# Sequence Determinants of a Modelled Minibinder Interface on a NusG-like Domain

A tyrosine on a helix, with a phenylalanine beside it and arginines close by, is the most distinctive feature of the site studied here. It belongs to a bacterial NusG-like N-terminal domain-containing protein; NusG-family proteins are best known for regulating transcription elongation. The binder is an 80-residue helical minibinder. Structures and outcomes alike are computed, not measured at the bench.

Target sequence: MAMFVHLTTESRTSRVQRNGIVRLRKAVGSLPGGVYAVPAARNFYASHQWLRELKRRNQGPIAGIYFRVPDEQPVWLGHYGQVHRLVSAAEAIAQFMTADDPLGWQVVIPRRIEAKEIHKIRRLPQVIGWRFSPKAKGKPPFCTCKFCTRGDFGSAKLRKRLSSPDDECN

Starting binder sequence: SEDEIYALQEAALHAAETDLLKAFQYIKQAADLGLPDKYTDFAFDNLAYKLIKHEDKMDEVVREVKKTPYHEQFKEVVNR

Folding the sequences together gives this model.
Amino acid sequence: MAMFVHLTTESRTSRVQRNGIVRLRKAVGSLPGGVYAVPAARNFYASHQWLRELKRRNQGPIAGIYFRVPDEQPVWLGHYGQVHRLVSAAEAIAQFMTADDPLGWQVVIPRRIEAKEIHKIRRLPQVIGWRFSPKAKGKPPFCTCKFCTRGDFGSAKLRKRLSSPDDECN
Amino acid sequence: SEDEIYALQEAALHAAETDLLKAFQYIKQAADLGLPDKYTDFAFDNLAYKLIKHEDKMDEVVREVKKTPYHEQFKEVVNR
Repeated sequence: MAMFVHLTTESRTSRVQRNGIVRLRKAVGSLPGGVYAVPAARNFYASHQWLRELKRRNQGPIAGIYFRVPDEQPVWLGHYGQVHRLVSAAEAIAQFMTADDPLGWQVVIPRRIEAKEIHKIRRLPQVIGWRFSPKAKGKPPFCTCKFCTRGDFGSAKLRKRLSSPDDECN
Repeated sequence: SEDEIYALQEAALHAAETDLLKAFQYIKQAADLGLPDKYTDFAFDNLAYKLIKHEDKMDEVVREVKKTPYHEQFKEVVNR
């Protein structure tokens, strides 16, 4: 059984526990609609990488829905900015786990996830993810809000402390 | 080992919710064991995001960061 994690708001988790994951994201271009997920890999950062992006678009804490599908389940695998390929769920996991860089990868499962397929629902750290890749220097973020373009108001204070001589802490 | 590195990575992410100094120490330990710079940079970015919201913890964590070879790497991440 292939295991994946789907990220959603905590406010939706009781309904997901009862009914499964029944809200499918709409088709976008050649990518069919479905449930967006990431393989549940040992690299916790990689498996939950989209949390910070989803938090920008959703109010409240994000939770992880861990579910299993048959190894033969067809899924769409790809980088978010590229064409996706239809592969088995087992193959998607194998490719994700052996990838040199699993960041930016996602899986789209073109069906509902039944409540019986859910393994667990887990509260997550709310700091997982990336907004600025170090390689993205000078490039705009995914959105133009003040938190994505500049960060929080306190960043200047942190920068000052990091640049100050130790004796300034007196 | 890779198992230890990823265990420390996950521990750092959980610790960042309640104990920012411990979060830094887990990041440092993972980096010492070979966590790639990309994931170390992301961990520092995530820690900075929490520190900005918790000014009362900044001096303590920054003092410990300055004692390590990761000071310049962390400073570079914050200055982006």

The tyrosine is the target's Y45, and its neighbour is F44. In the starting model, helix 1 of the binder covers this pair and reaches R42, R122 and P125. Helix 3 faces D101, L103 and V127, while helices 4 and 5 lie along a basic stretch, K157 to L162. Each design below is compared with the best design so far.

## 1. L13V/L51W

With L13V on helix 1 and L51W on helix 3, the modelled interaction gets far weaker, so the starting design remains the best design so far. L13 packs on the target's F44, Y45, P125 and I128, and L51 packs on L158. Neither replacement is placed with confidence. Valine is smaller than leucine and may fill the space by F44 and Y45 less well, but the two mutations are not separated.

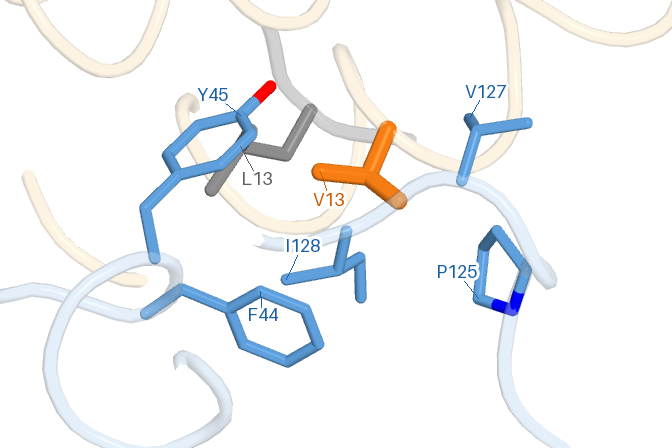
Close-up of L13V near the target's F44, Y45, P125, V127 and I128, with the old side chain gray, the new one orange and the target blue. These views use one predicted model apiece and draw its polar contacts as dashes; the text goes by what most predictions agree on, which may be fewer bonds.

## 2. L13E/K53P

The pair L13E, on helix 1, and K53P, on helix 3, is predicted to destabilize the complex severely, and it is not carried forward. L13 again gives up its packing on F44, Y45, P125 and I128, while K53 has no steady target contact to lose. The model offers no reliable placement for either new residue. A charge probably suits this largely nonpolar contact poorly, though a proline within helix 3 could be just as costly.

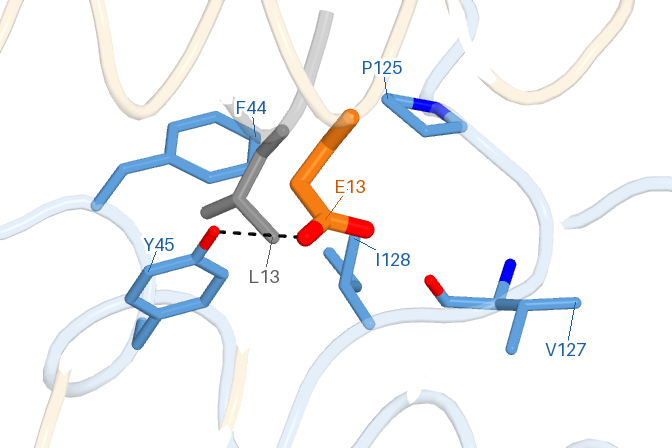
Close-up of L13E near the target's F44, Y45, P125, V127 and I128.

## 3. M58I

M58I, a single mutation on helix 4, is much less likely to bind, by the model; the starting design still leads. M58 packs on the target's K157, L158 and R161. The variant's pose is too uncertain to show what I58 does instead. One inference is that isoleucine, shorter and branched, replaces the long, flexible methionine poorly between these residues.

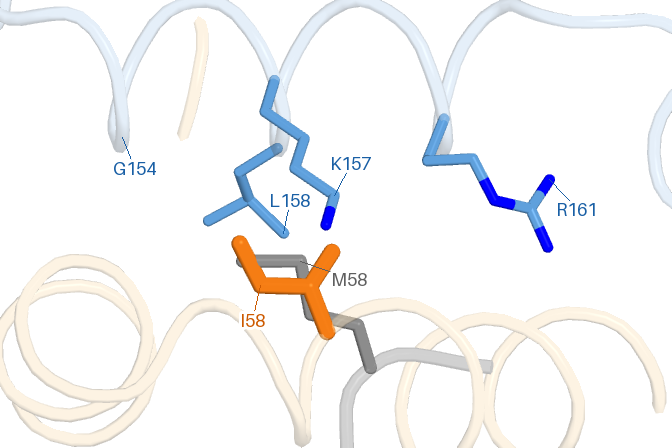
Close-up of M58I near the target's G154, K157, L158 and R161.

## 4. H14F

H14F, a single mutation on helix 1, is expected to be a stronger binder and becomes the best design so far. H14 packs only on the target's P125, whereas F14 packs on F44, R122, L124 and P125. Elsewhere, Y49 gains packing on R131 and D59 on R161, while Q9 loses its packing on Y45. The larger, less polar aromatic ring plausibly suits this mostly nonpolar patch better.

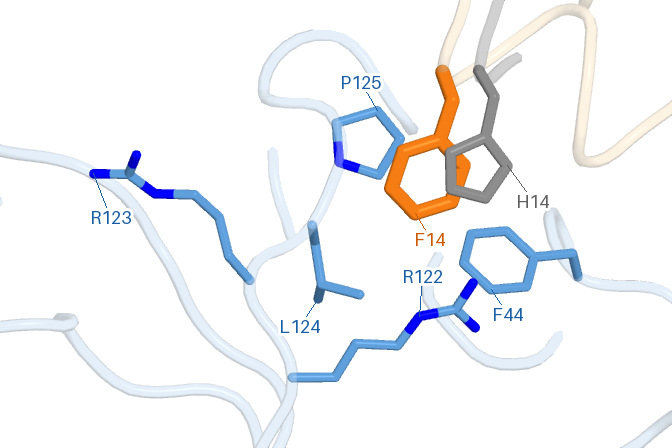
Close-up of H14F near the target's F44, R122, R123, L124 and P125.

## 5. F42A/F74M

Combining F42A on helix 3 with F74M on helix 5 strengthens the modelled interaction, and the pair is carried forward. F42 packs on the target's Y45 and L103; A42 keeps only Y45. M74 still packs on L162, as F74 does. Q9 gains a hydrogen bond to the backbone of Y45, while Y49 loses R131. These modest changes do not clearly explain the gain, nor do they show which mutation matters.

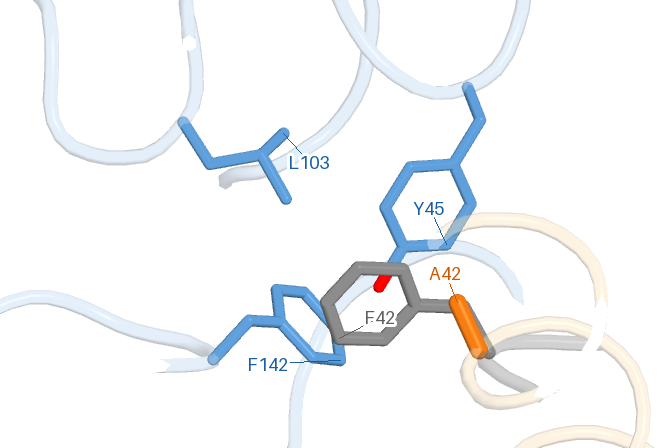
Close-up of F42A near the target's Y45, L103 and F142.

## 6. A7D/K38R

A7D on helix 1 and K38R on helix 3 together are predicted to stabilize the complex, giving a new best design so far. A7 has no steady target contact, whereas D7 forms a salt bridge with the target's R42. K38 bonds to the backbone of D100 and pairs with D101; R38 keeps the backbone bond and packs on D101 and L103. The new pairing of opposite charges at R42 is a likely contributor, but the mutations are not tested apart.

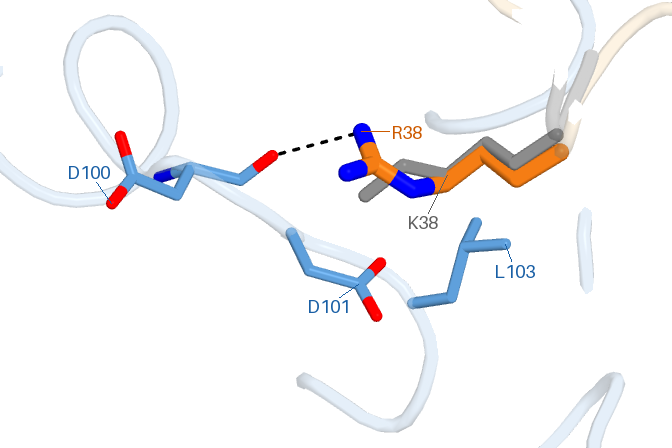
Close-up of K38R near the target's D100, D101 and L103.

## 7. L51I/K66N

L51I on helix 3 with K66N on helix 4 is expected to be a far weaker binder, and the previous design stands. I51 keeps only a marginal contact with the target's L158. K66 hydrogen-bonds to the backbones of R161 and S164 and packs on L162 and D166; N66 merely grazes R161 and L162. Q9 also loses its bonds to the backbones of F44 and Y45. Asparagine is probably too short to replace lysine here, although L51I may share the cost.

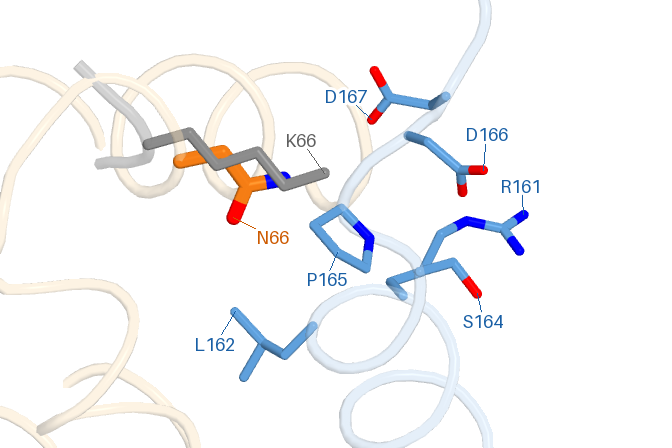
Close-up of K66N near the target's R161, L162, S164, P165, D166 and D167.

## 8. E10Q/Y49R

For E10Q on helix 1 plus Y49R on helix 3, the model puts binding at much less likely; neither mutation is kept. E10 packs on the target's F44 and forms a salt bridge with R122, while Y49 packs on R52 and V127. The new side chains have no dependable placement. Q10 lacks the charge that pairs with R122, and R49 brings positive charge towards R52, so like-charge repulsion is one possible cause.

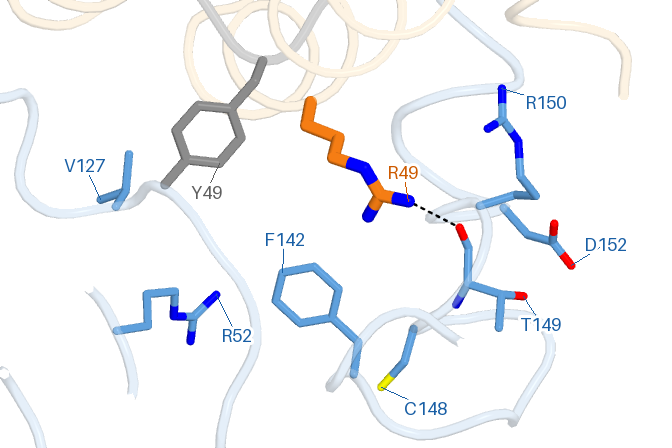
Close-up of Y49R near the target's R52, V127, F142, C148, T149, R150 and D152.

## 9. Q9M/R38E

Q9M on helix 1 and R38E on helix 3 together weaken the modelled interaction drastically, leaving the best design so far unchanged. Q9 hydrogen-bonds to the target's N43 and to the backbones of F44 and Y45, and also packs on Y45. R38 bonds to the backbone of D100 and packs on D101 and L103. The variant's pose is not trustworthy, but methionine's side chain cannot supply glutamine's amide hydrogen bonds, which may matter here.

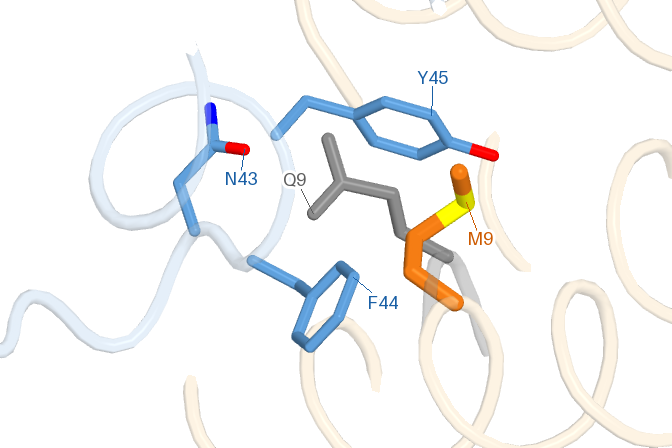
Close-up of Q9M near the target's N43, F44 and Y45.

## 10. D3Q/V78M

D3Q on helix 1 with V78M on helix 5 is predicted to be strongly destabilizing, and it is set aside. D3 forms a salt bridge with the target's R42; Q3 makes no steady contact. D7 loses its own salt bridge with R42, and Q9 loses its bonds to the backbones of F44 and Y45. M78 packs more widely, on S155, L158, R159 and L162, but the backbone hydrogen bond from V78 to R159 is gone. Losing negative charge near R42 is a plausible cost, not an isolated one.

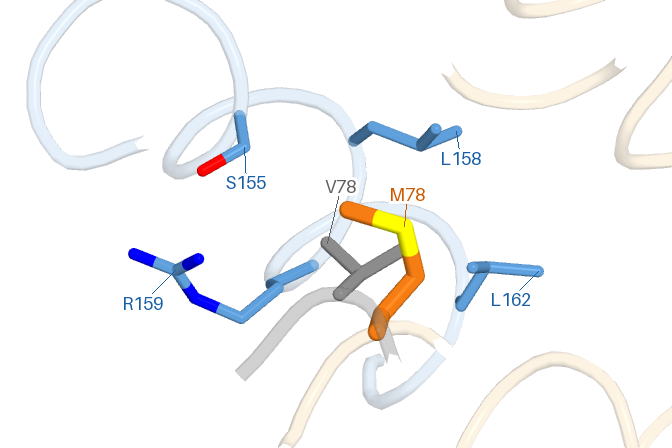
Close-up of V78M near the target's S155, L158, R159 and L162.

## 11. Q9N/E55G

Q9N on helix 1 and E55G on helix 4 make for a far weaker expected binder, so nothing changes in the best design so far. N9 keeps only a slight contact with the target's Y45, without Q9's hydrogen bonds. G55 loses both the packing and the salt bridge that E55 makes with K157. New packing on F147 by Y49 and I52 does not offset this. Asparagine has the same amide but a shorter reach, a likely part of the problem.

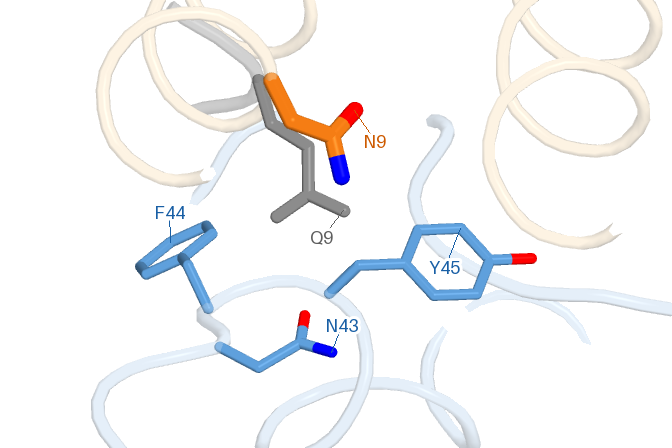
Close-up of Q9N near the target's N43, F44 and Y45.

## 12. D45Y/K66Y

When D45Y on helix 3 joins K66Y on helix 4, the complex is predicted to be greatly destabilized, and the earlier design is retained. D45 forms a salt bridge with the target's R52. K66 bonds to the backbones of R161 and S164 and packs on L162 and D166. Neither tyrosine is confidently placed. Tyrosine cannot supply the negative charge that D45 offers R52, but K66Y may matter as much.

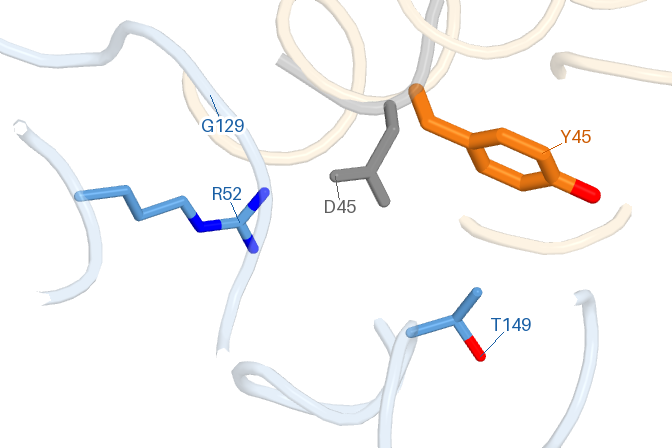
Close-up of D45Y near the target's R52, G129 and T149, with the variant laid onto the earlier design's pose.

## 13. F14W/R38E

F14W on helix 1 with R38E on helix 3 leaves the modelled interaction about as strong as before, and the best design so far is kept. W14 packs on the target's R123, L124 and P125, giving up F44 and R122. E38 places a negative charge close to D101, which should be unfavourable, and L13 loses Y45. The contacts do not explain why the balance holds; a gain from one mutation could be masking a loss from the other.

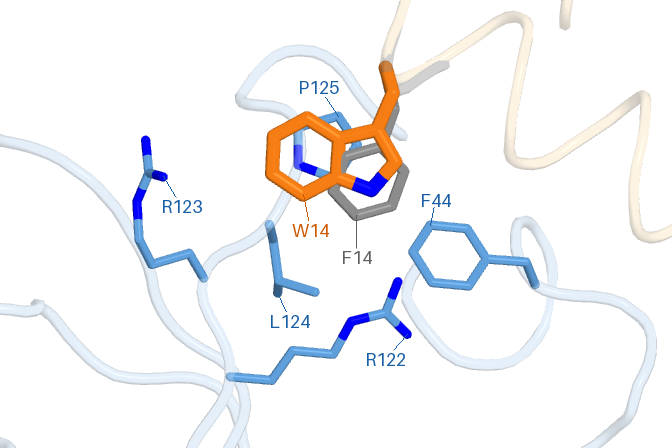
Close-up of F14W near the target's F44, R122, R123, L124 and P125.

## 14. V62Y

V62Y, a single mutation on helix 4, is much less likely to bind, by the model, and is not carried forward. V62 packs on the target's R161 and L162, but Y62 has no steady target contact. The whole pose shifts, and Q9 loses its hydrogen bonds to N43 and to the backbones of F44 and Y45. Tyrosine's bulk is probably too great for the space that valine occupies.

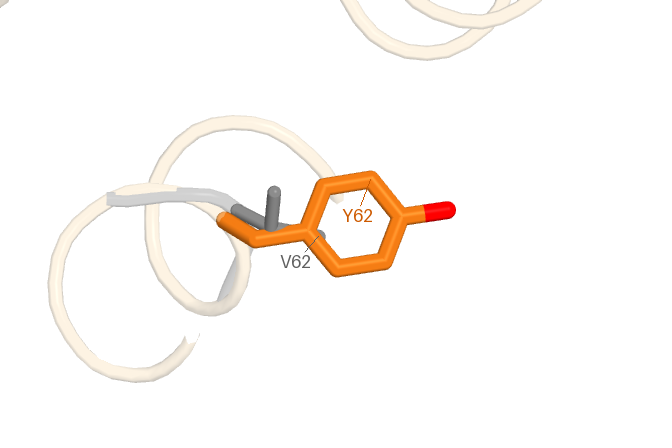
Close-up of V62Y, with the old binder laid onto the new pose and no target residue close enough to be drawn.

## 15. M58E/V78F

M58E on helix 4 and V78F on helix 5 together get a far weaker modelled interaction, and the best design so far stays in place. E58 packs on the target's L158 but loses K157 and R161. F78 keeps V78's backbone hydrogen bond to R159 and its packing on R159 and L162, and adds L158. Q9 loses its bonds to the backbones of F44 and Y45, and L51 loses L158. The lost packing at position 58 may contribute, even though glutamate's charge should suit K157 and R161.

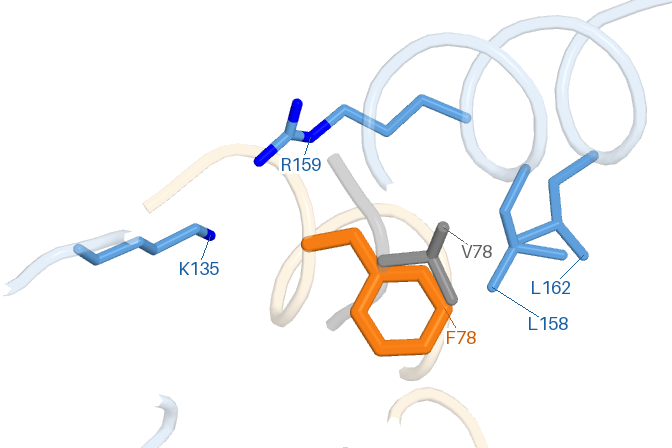
Close-up of V78F near the target's K135, L158, R159 and L162.

## The best design overall

The best design overall is the one reached with A7D/K38R. It carries A7D/H14F/K38R/F42A/F74M relative to the start and is expected to be a far stronger binder than the starting design.

Final binder sequence: SEDEIYDLQEAALFAAETDLLKAFQYIKQAADLGLPDRYTDAAFDNLAYKLIKHEDKMDEVVREVKKTPYHEQMKEVVNR

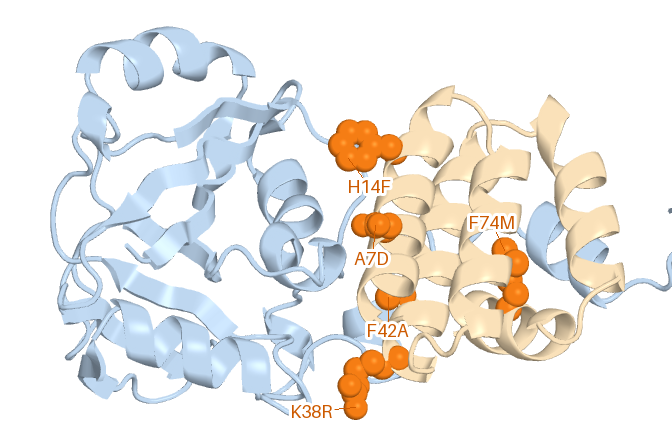
The whole final complex, with the target pale blue, the binder pale orange and the side chains that differ from the start shown as orange spheres.

## What this target wants from a binder

The predictions favor a helix 1 that combines nonpolar, polar and acidic side chains. Position 14 has the clearest lesson: phenylalanine outperforms histidine on its own beside F44, L124 and P125. Tryptophan is tested only with R38E, where no clear change appears. Leucine is the safer choice at 13, since valine and glutamate both appear in much weaker designs, each with a second mutation. Glutamine is favored at 9, where it bonds to N43 and the backbones of F44 and Y45; methionine and asparagine fare badly, again in pairs.

The target's basic residues call for acids: D3 and D7 at R42, E10 at R122, D45 at R52, E55 at K157 and D59 at R161. None of these pairings is isolated by a single mutation. Near D100 and D101, arginine at 38 belongs to an improved pair, but glutamate there is not always ruinous, so that preference is tentative.

On helix 4, the predictions favor methionine at 58 and valine at 62: M58I and V62Y each fail alone. Lysine at 66 is worth keeping for its bonds to the backbones of R161 and S164, though its replacements are tested only in pairs. On helix 5, valine at 78 is the cautious choice, because larger residues add packing yet appear only in much weaker designs. Alanine at 42 and methionine at 74 are accepted together, a reminder that more contact is not always better.

What to avoid, then, is shortening or enlarging side chains that already fit, removing acids that face arginine or lysine, and giving up the polar bonds around Y45 for extra packing elsewhere.